The target is a helix-turn-helix domain protein from Pelosinus, and the starting design is a helical minibinder of 93 residues. All structures and binding effects here are computed, not measured.

Target: MTPFSLWLQIYIEENNLSQADLCRKTGFDDATINEHFRGVQSPSRKNIAVYAKAFNLPIDYINEITELYIDQGELITGRDKISRLYKALSLYNKKKLIAYADKLLTEQEKTALTNL

Starting design: MSEEERRKAREAIATAIRVIKDYHRMQLRAFKAGRLPPRATVERLLRKVDEAIAQLEAQPPSPEVEELLAMLYGVKVKAEETLEEVLAEEAAQ

Here is the predicted structure of the unmutated complex.
Amino acid sequence: MTPFSLWLQIYIEENNLSQADLCRKTGFDDATINEHFRGVQSPSRKNIAVYAKAFNLPIDYINEITELYIDQGELITGRDKISRLYKALSLYNKKKLIAYADKLLTEQEKTALTNL
Amino acid sequence: MSEEERRKAREAIATAIRVIKDYHRMQLRAFKAGRLPPRATVERLLRKVDEAIAQLEAQPPSPEVEELLAMLYGVKVKAEETLEEVLAEEAAQ
């Protein structure tokens, strides 16, 4: 599943499009459309431009949709960054970072209980 | 992992996917209409987003759960911005 696949599924539902319609409009073959639609593979920037042209949508509209999602690469990068920062921090600042993270987790748990 | 725990994880994942799709449907319809979504629609979506986040946060960490949480946090930010725009428009009238 990819961020683009969830949007594409709604777009085709709202416009009564078929996979054959997608192939015809974009020029992609069935296998490529199926990979994008099922979320097996995220489309490249070049492929997103093809979709924008095929659907007569502003490319900024589609780019904003993809910006809503944090992909696995960003999550992995975030963990690497946190690890490097922690290693570089003084003992005192390590303790402050941990205390702040604990505070955030506590507030997150309170919000979850409140929104039941 | 018990069967009950697996079932709850599947339900949380399905709920998240449904809510993310509901956001895209709201946004696409508003874009086609050339106007902001109704206030009640945005408020209802935000309640669903919070519920979906809470259900996923109760699950053991996994790449799929983390990916969907990231998506839901993104949807929440955008839906809150949309609500602010709707409220500002109402105040200007």

Binder helix 1 lies along the target's first helix. Its I17, I20 and H24 cover target M1, L6, W7 and I10, and its K21 hydrogen-bonds to target Q9. Further along, binder R25 and R29 form salt bridges with target E14, R25 also reaching E13, while binder L28 rests against target Y11 and binder F31 against target L57, P58 and Y61. From helix 3, L68 meets target M1, and M71 meets target T2, P3 and Y69. Mutations are always in the binder, and each variant is built on the running best, initially this design.

Would the binder bind better or worse after R29A/L68K?

Prediction: Worse. Alanine cannot keep the salt bridge to target E14, and lysine gives up the nonpolar contact with target M1, which binder I17 also loses. Either change could be responsible.

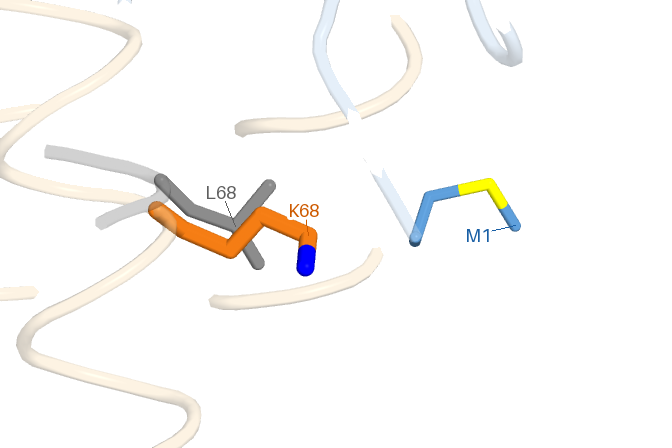
L68K beside target M1, with the old side chain gray, the new one orange and target residues blue, as in the other close-ups. Dashes in these pictures mark polar contacts in a single prediction; the discussion ignores those that don't recur across predictions.

Would R29K/L68P leave the binder binding any differently from the running best?

Prediction: No, essentially no differently. Lysine only grazes target E14, and proline loses target M1, but the pose shifts and binder H24 gains target I65. That contact, or the retained positive charge, may compensate. The starting design stays.

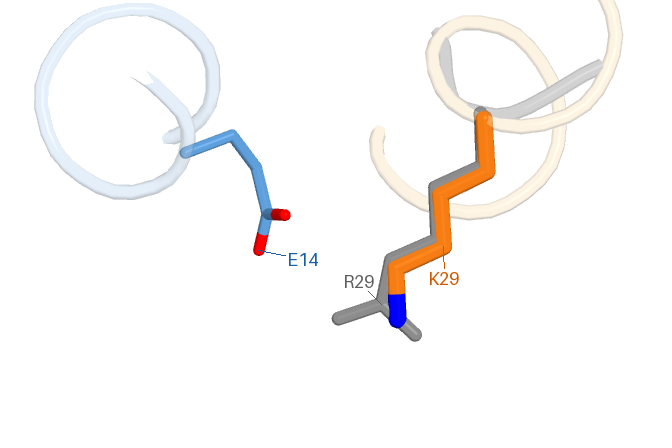
R29K near target E14, with the old binder overlaid on the new pose.

Is I17P/M71R likely to make the binder stickier toward the target?

Prediction: No, likely far less sticky. No reliable pose emerges. Proline may disrupt helix 1 where isoleucine met target M1, and arginine brings charge to where methionine lay against target T2, P3 and Y69.

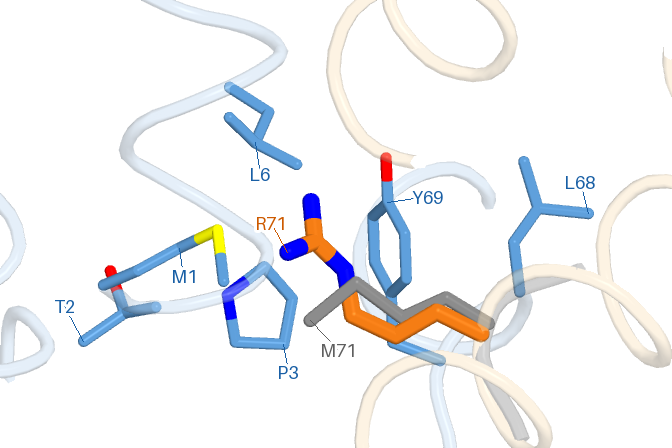
M71R overlaid on the earlier pose, near target M1, T2, P3, L6, L68 and Y69.

Does Y23L/Y73N damage binding to the target?

Prediction: It does; binding suffers badly. Position 23 only brushes target L68 before and after, and position 73 has no lasting contact. The pose shifts, with binder L28 trading target E14 for W7, but the contacts do not explain so large a loss.

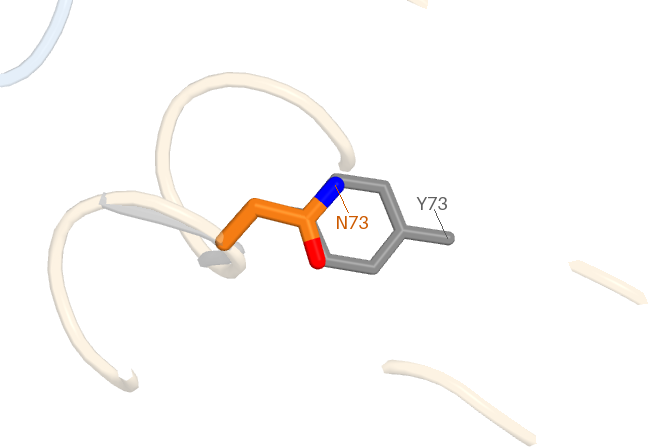
Y73N, with no target residue close enough to draw.

Would binding be better or worse after K21I/E57L?

Prediction: Far worse, with no dependable pose. Isoleucine cannot make the hydrogen bond that K21 offered target Q9. E57, in helix 2, had no steady contact, which makes position 21 the likelier cause, though the pair leaves this open.

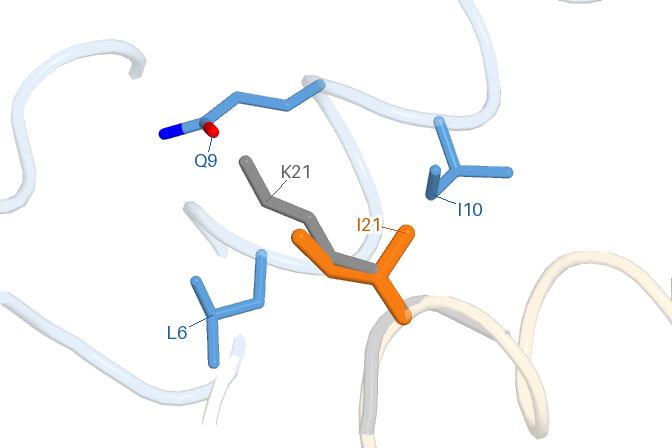
K21I overlaid on the earlier pose, near target L6, Q9 and I10.

Would Y73H/E81R change how the binder binds?

Prediction: Yes, it binds more strongly. Both helix 3 positions lacked steady contacts, and even now H73 just skims target I70, and R81 target L75. The gain may be indirect: binder E67 now hydrogen-bonds to target Y69, and binder K78 bonds to the backbone of target E64 and leans on target L75. This becomes the running best.

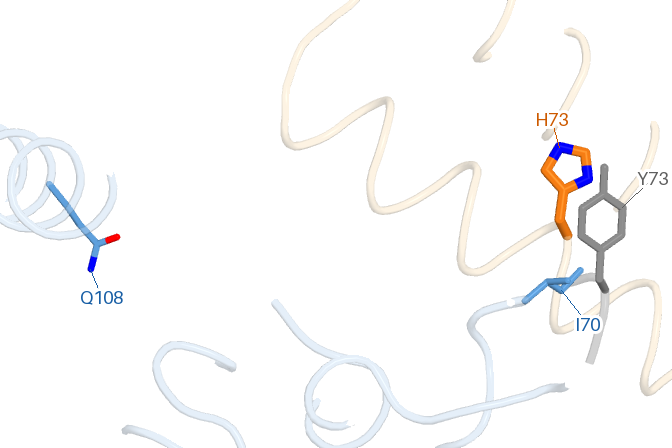
Y73H near target I70 and Q108.

Is R25K/K32N likely to make the binder stickier?

Prediction: No, likely much less sticky, and its placement is uncertain. R25 lay against target I10 and paired with E13 and E14, while K32 hydrogen-bonded to target N15. Lysine keeps the charge at 25 but lacks arginine's broad bonding group, and asparagine at 32 may be too short.

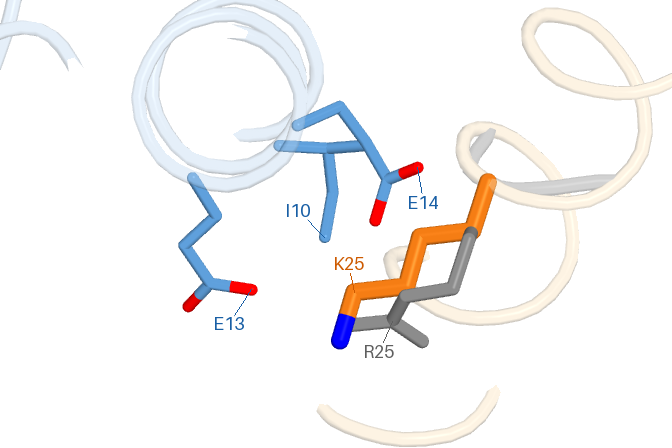
R25K overlaid on the earlier pose, near target I10, E13 and E14.

Does G74P/K78G harm binding?

Prediction: It does, severely. Glycine removes K78's bond to the backbone of target E64 and its packing against target E67, L68 and L75. Position 74 stays barely in contact. Both new residues tend to destabilize helices, which may explain why contacts rearrange even on helix 1, where F31 loses target Y61.

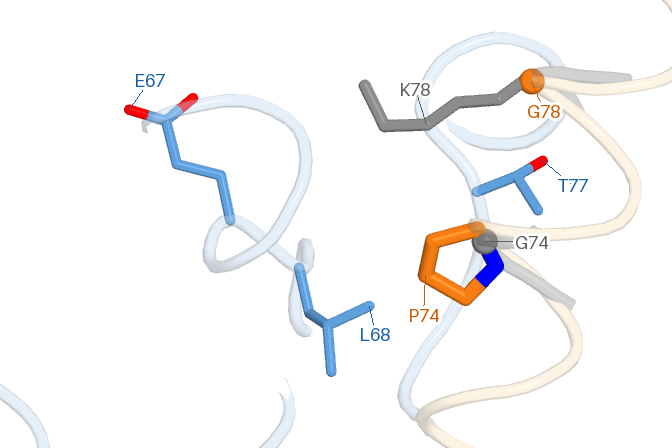
K78G and G74P near target E67, L68 and T77.

Would the binder bind better or worse after H24F/A70S?

Prediction: Better. Phenylalanine keeps histidine's contacts with target L6, W7 and I10 and adds P3, I65 and T66, while position 70 stays against target Y69. Binder Y23 and K32 also gain hydrogen bonds to the target backbone, at I65 and E14 respectively. A nonpolar ring filling a largely hydrophobic pocket is the plausible explanation, though it is not isolated. Both mutations join the running best.

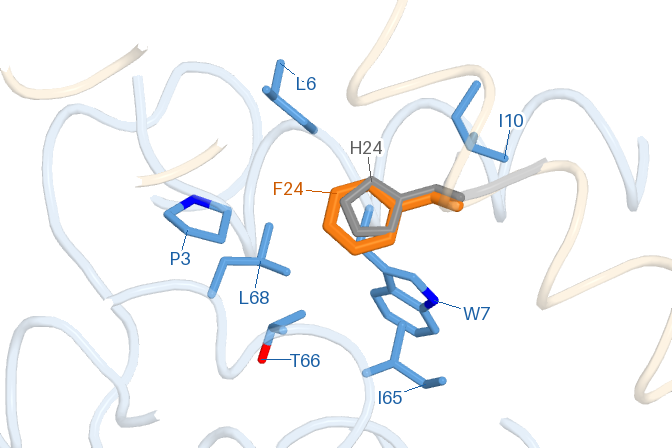
H24F among target P3, L6, W7, I10, I65, T66 and L68.

Would R25M/H73M make any difference to binding?

Prediction: Yes, the binder binds far more weakly. The model finds no convincing pose. Methionine cannot replace R25's salt bridges to target E13 and E14, whereas H73 only grazed target I70. Lost charge pairing is a reasonable suspect.

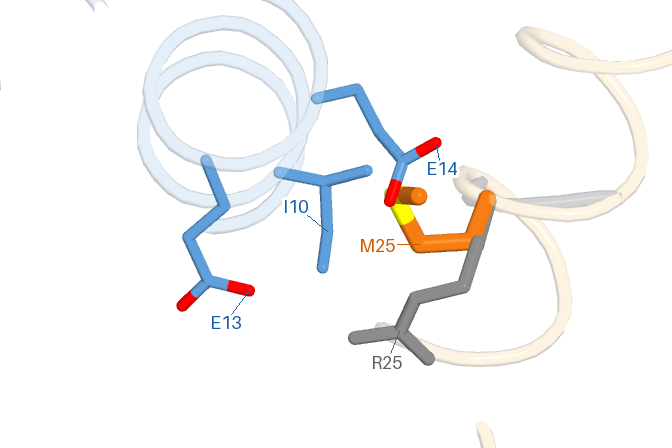
R25M overlaid on the earlier pose, near target I10, E13 and E14.

Is K21M/K78Y likely to give a stickier binder?

Prediction: No, likely a far less sticky one. M21 still covers target L6 and I10 but drops the bond to Q9. Y78 settles against target L68, giving up L75 and the E64 backbone bond. The backbone bonds from binder Y23 and K32 vanish too, suggesting that nonpolar contact cannot make up for these polar links.

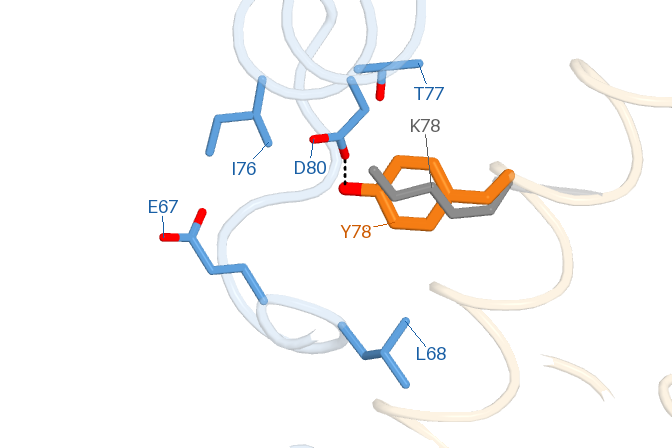
K78Y near target E67, L68, I76, T77 and D80.

Does I17K/R29H damage binding?

Prediction: It does; binding suffers. K17 still touches target M1, but sets a charge beside a nonpolar side chain. H29 reduces the salt bridge with target E14 to a hydrogen bond, and binder K32 loses its backbone bond there. This fits a preference for positive charge at 29 without proving one.

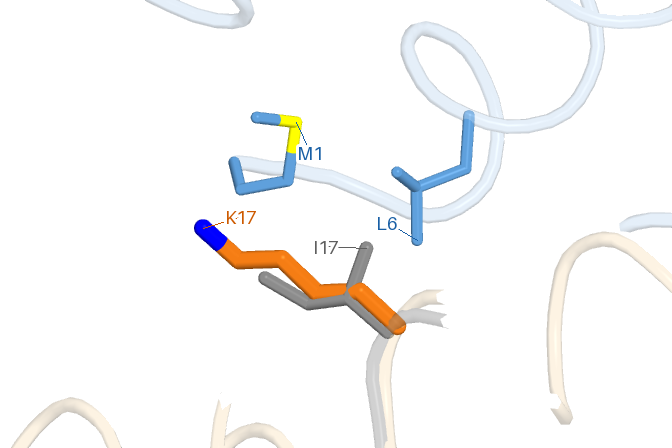
I17K near target M1 and L6.

Would binding be better or worse after F24Y/V65I?

Prediction: Neither, it should be similar. Tyrosine fills much the same pocket, exchanging target T66 for L68 and hydrogen-bonding to the backbone of target I65. Binder Y23 loses its own bond to that backbone, so the effects may cancel. Position 65 stays out of contact, and the running best is unchanged.

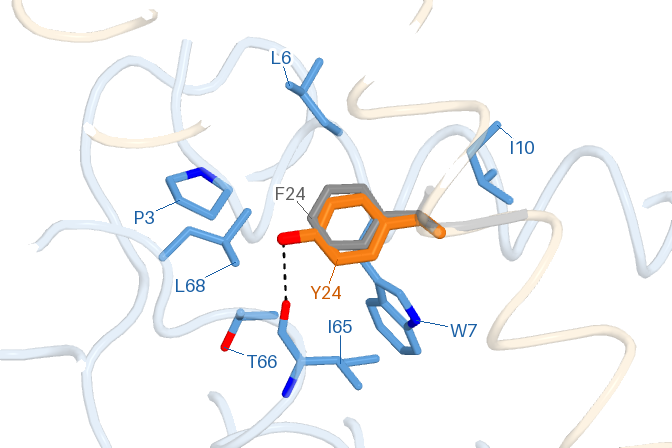
F24Y among target P3, L6, W7, I10, I65, T66 and L68.

Would I20S/G74A leave the binder binding any differently?

Prediction: Yes, much more weakly. Small, polar serine loses isoleucine's contact with target L6, alanine loses glycine's faint contacts with target L68, I70 and L75, and the binder takes a different pose. Lost hydrophobic packing at 20 or crowding at 74 could each be the reason.

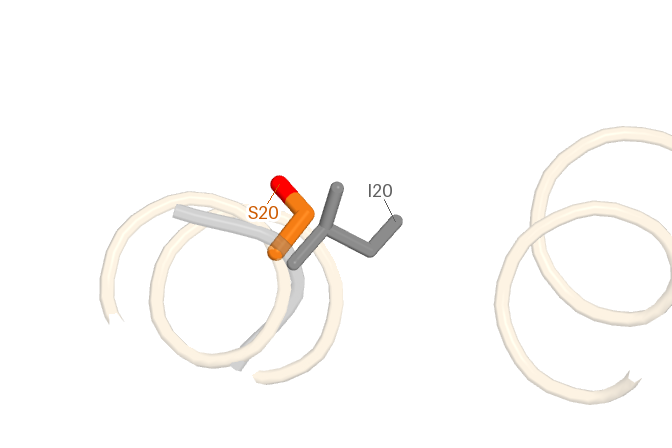
I20S, with no target residue close enough to draw.

Is Y23A/F31Y likely to make the binder stickier?

Prediction: No, likely less sticky. Alanine forfeits Y23's backbone bond to target I65 and its contact with target L68. Y31 keeps phenylalanine's partners, target L57, P58 and Y61, so suspicion falls mainly on position 23, although the added hydroxyl may also cost something.

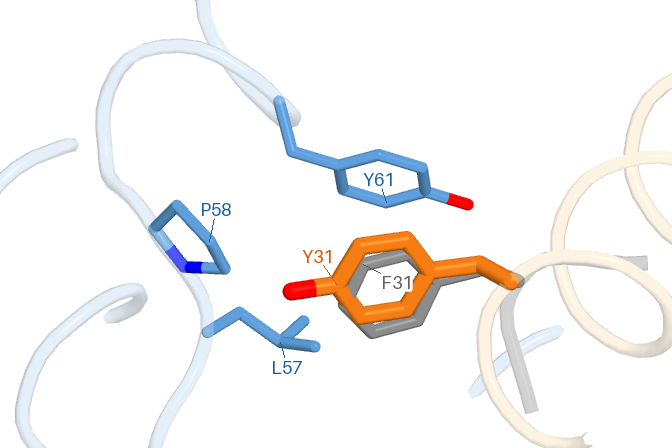
F31Y against target L57, P58 and Y61.

Does F24W/L28F impair binding?

Prediction: It does, heavily, leaving no trustworthy pose. F24 filled the pocket around target W7 and I10, and L28 lay against target Y11 and E14. Enlarging both, a helical turn apart, may overcrowd this surface.

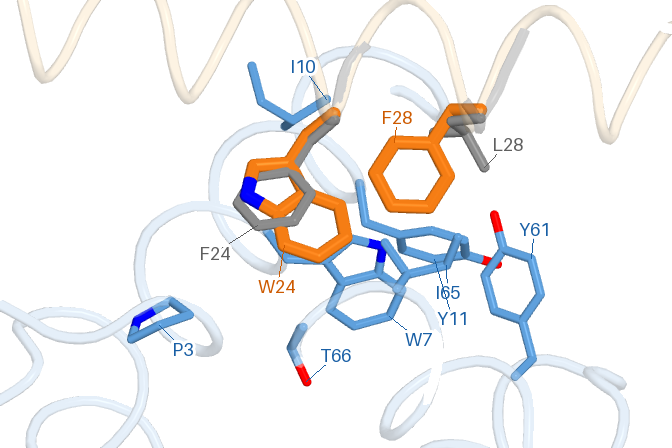
F24W and L28F overlaid on the earlier pose, near target P3, W7, I10, Y11, Y61, I65 and T66.

Would the binder bind better or worse after Q27M/V77L?

Prediction: Better. Glutamine only brushed target Y61 and I65, whereas methionine packs against I65, as binder Y23 now does in place of its backbone bond. Position 77 moves from target L75 to D71, and binder M71 gains target L68. Fuller nonpolar cover of target I65 may help, though neither mutation is tested alone. Both enter the running best.

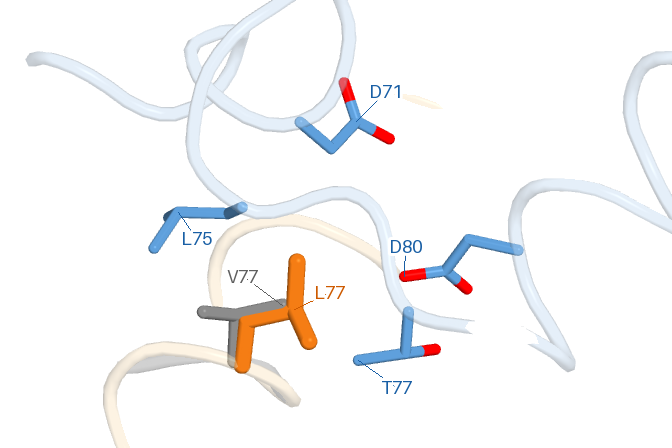
V77L near target D71, L75, T77 and D80.

Would F24L/F31L alter binding relative to the running best?

Prediction: Yes, the binder binds more weakly. L24 retains only target L6 and W7, and L31 only target Y61. Leucine is hydrophobic but seems too small to replace these rings, and new helix 3 contacts with target L68 and I70 apparently do not compensate.

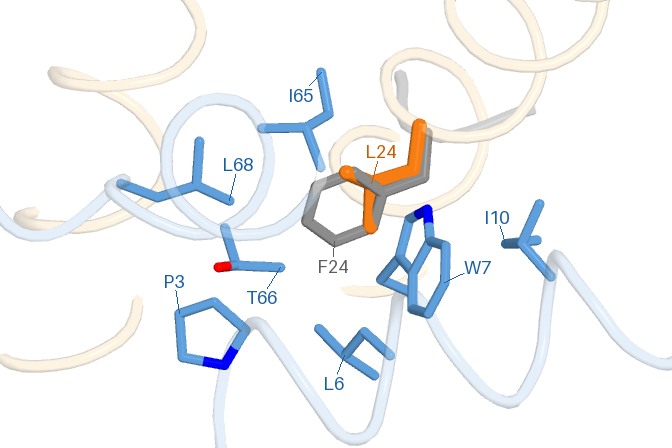
F24L among target P3, L6, W7, I10, I65, T66 and L68.

With M27 and L77 in place, is F24W/L28F likely to make the binder stickier?

Prediction: No, likely far less sticky, again without a reliable pose. F24 and L28 had the same target partners as before, so crowding remains a plausible cause.

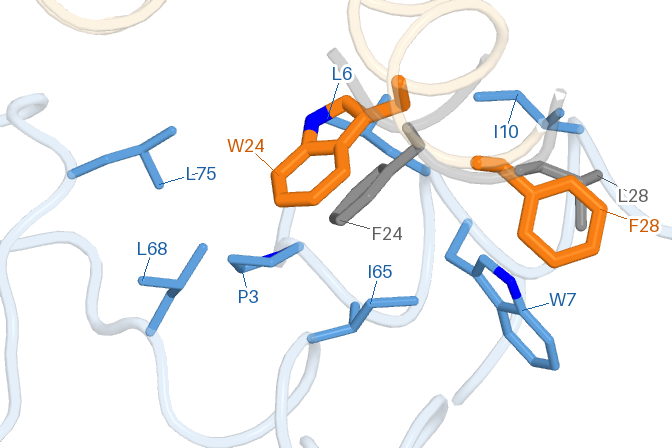
F24W and L28F near target P3, L6, W7, I10, I65, L68 and L75.

The best design overall carries H24F/Q27M/A70S/Y73H/V77L/E81R. It is predicted to bind far better than the start, with a confidently modelled interface.

Final design: MSEEERRKAREAIATAIRVIKDYFRMMLRAFKAGRLPPRATVERLLRKVDEAIAQLEAQPPSPEVEELLSMLHGVKLKAERTLEEVLAEEAAQ

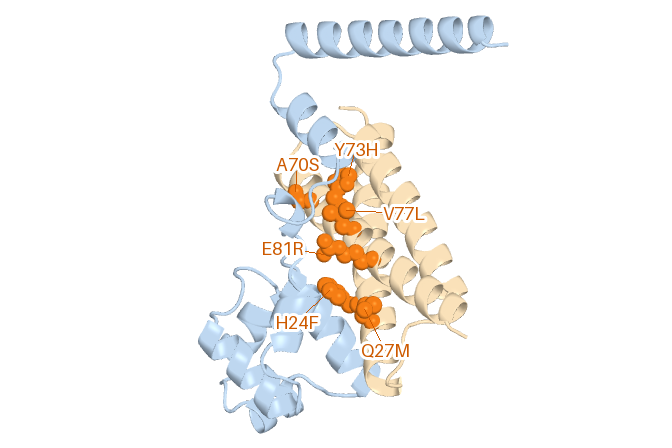
The final complex, target pale blue and binder pale orange, with side chains that differ from the start as orange spheres.

Because the mutations come in pairs, preferences at single positions remain inferences. The predictions favor a hydrophobic strip on binder helix 1, centered on phenylalanine or tyrosine at 24 in the pocket around target P3, L6, W7, I10 and I65. Around it, they favor isoleucine at 17 and 20 for target M1 and L6, Y23 and M27 over target I65, leucine at 28 against target Y11, and phenylalanine at 31 against target L57, P58 and Y61.

Beside that strip, they favor long, positive side chains: K21 for target Q9, R25 for target E13 and E14, and arginine or perhaps lysine at 29. On helix 3, they favor M71 against target P3 and Y69, room for a glycine at 74, and hydrogen bonds from E67 to target Y69 and from K78 to the target backbone at E64. They disfavor enlarging 24 and 28 together, shrinking the aromatic side chains, making 21, 25 or 78 nonpolar, and putting proline at 17 or 74.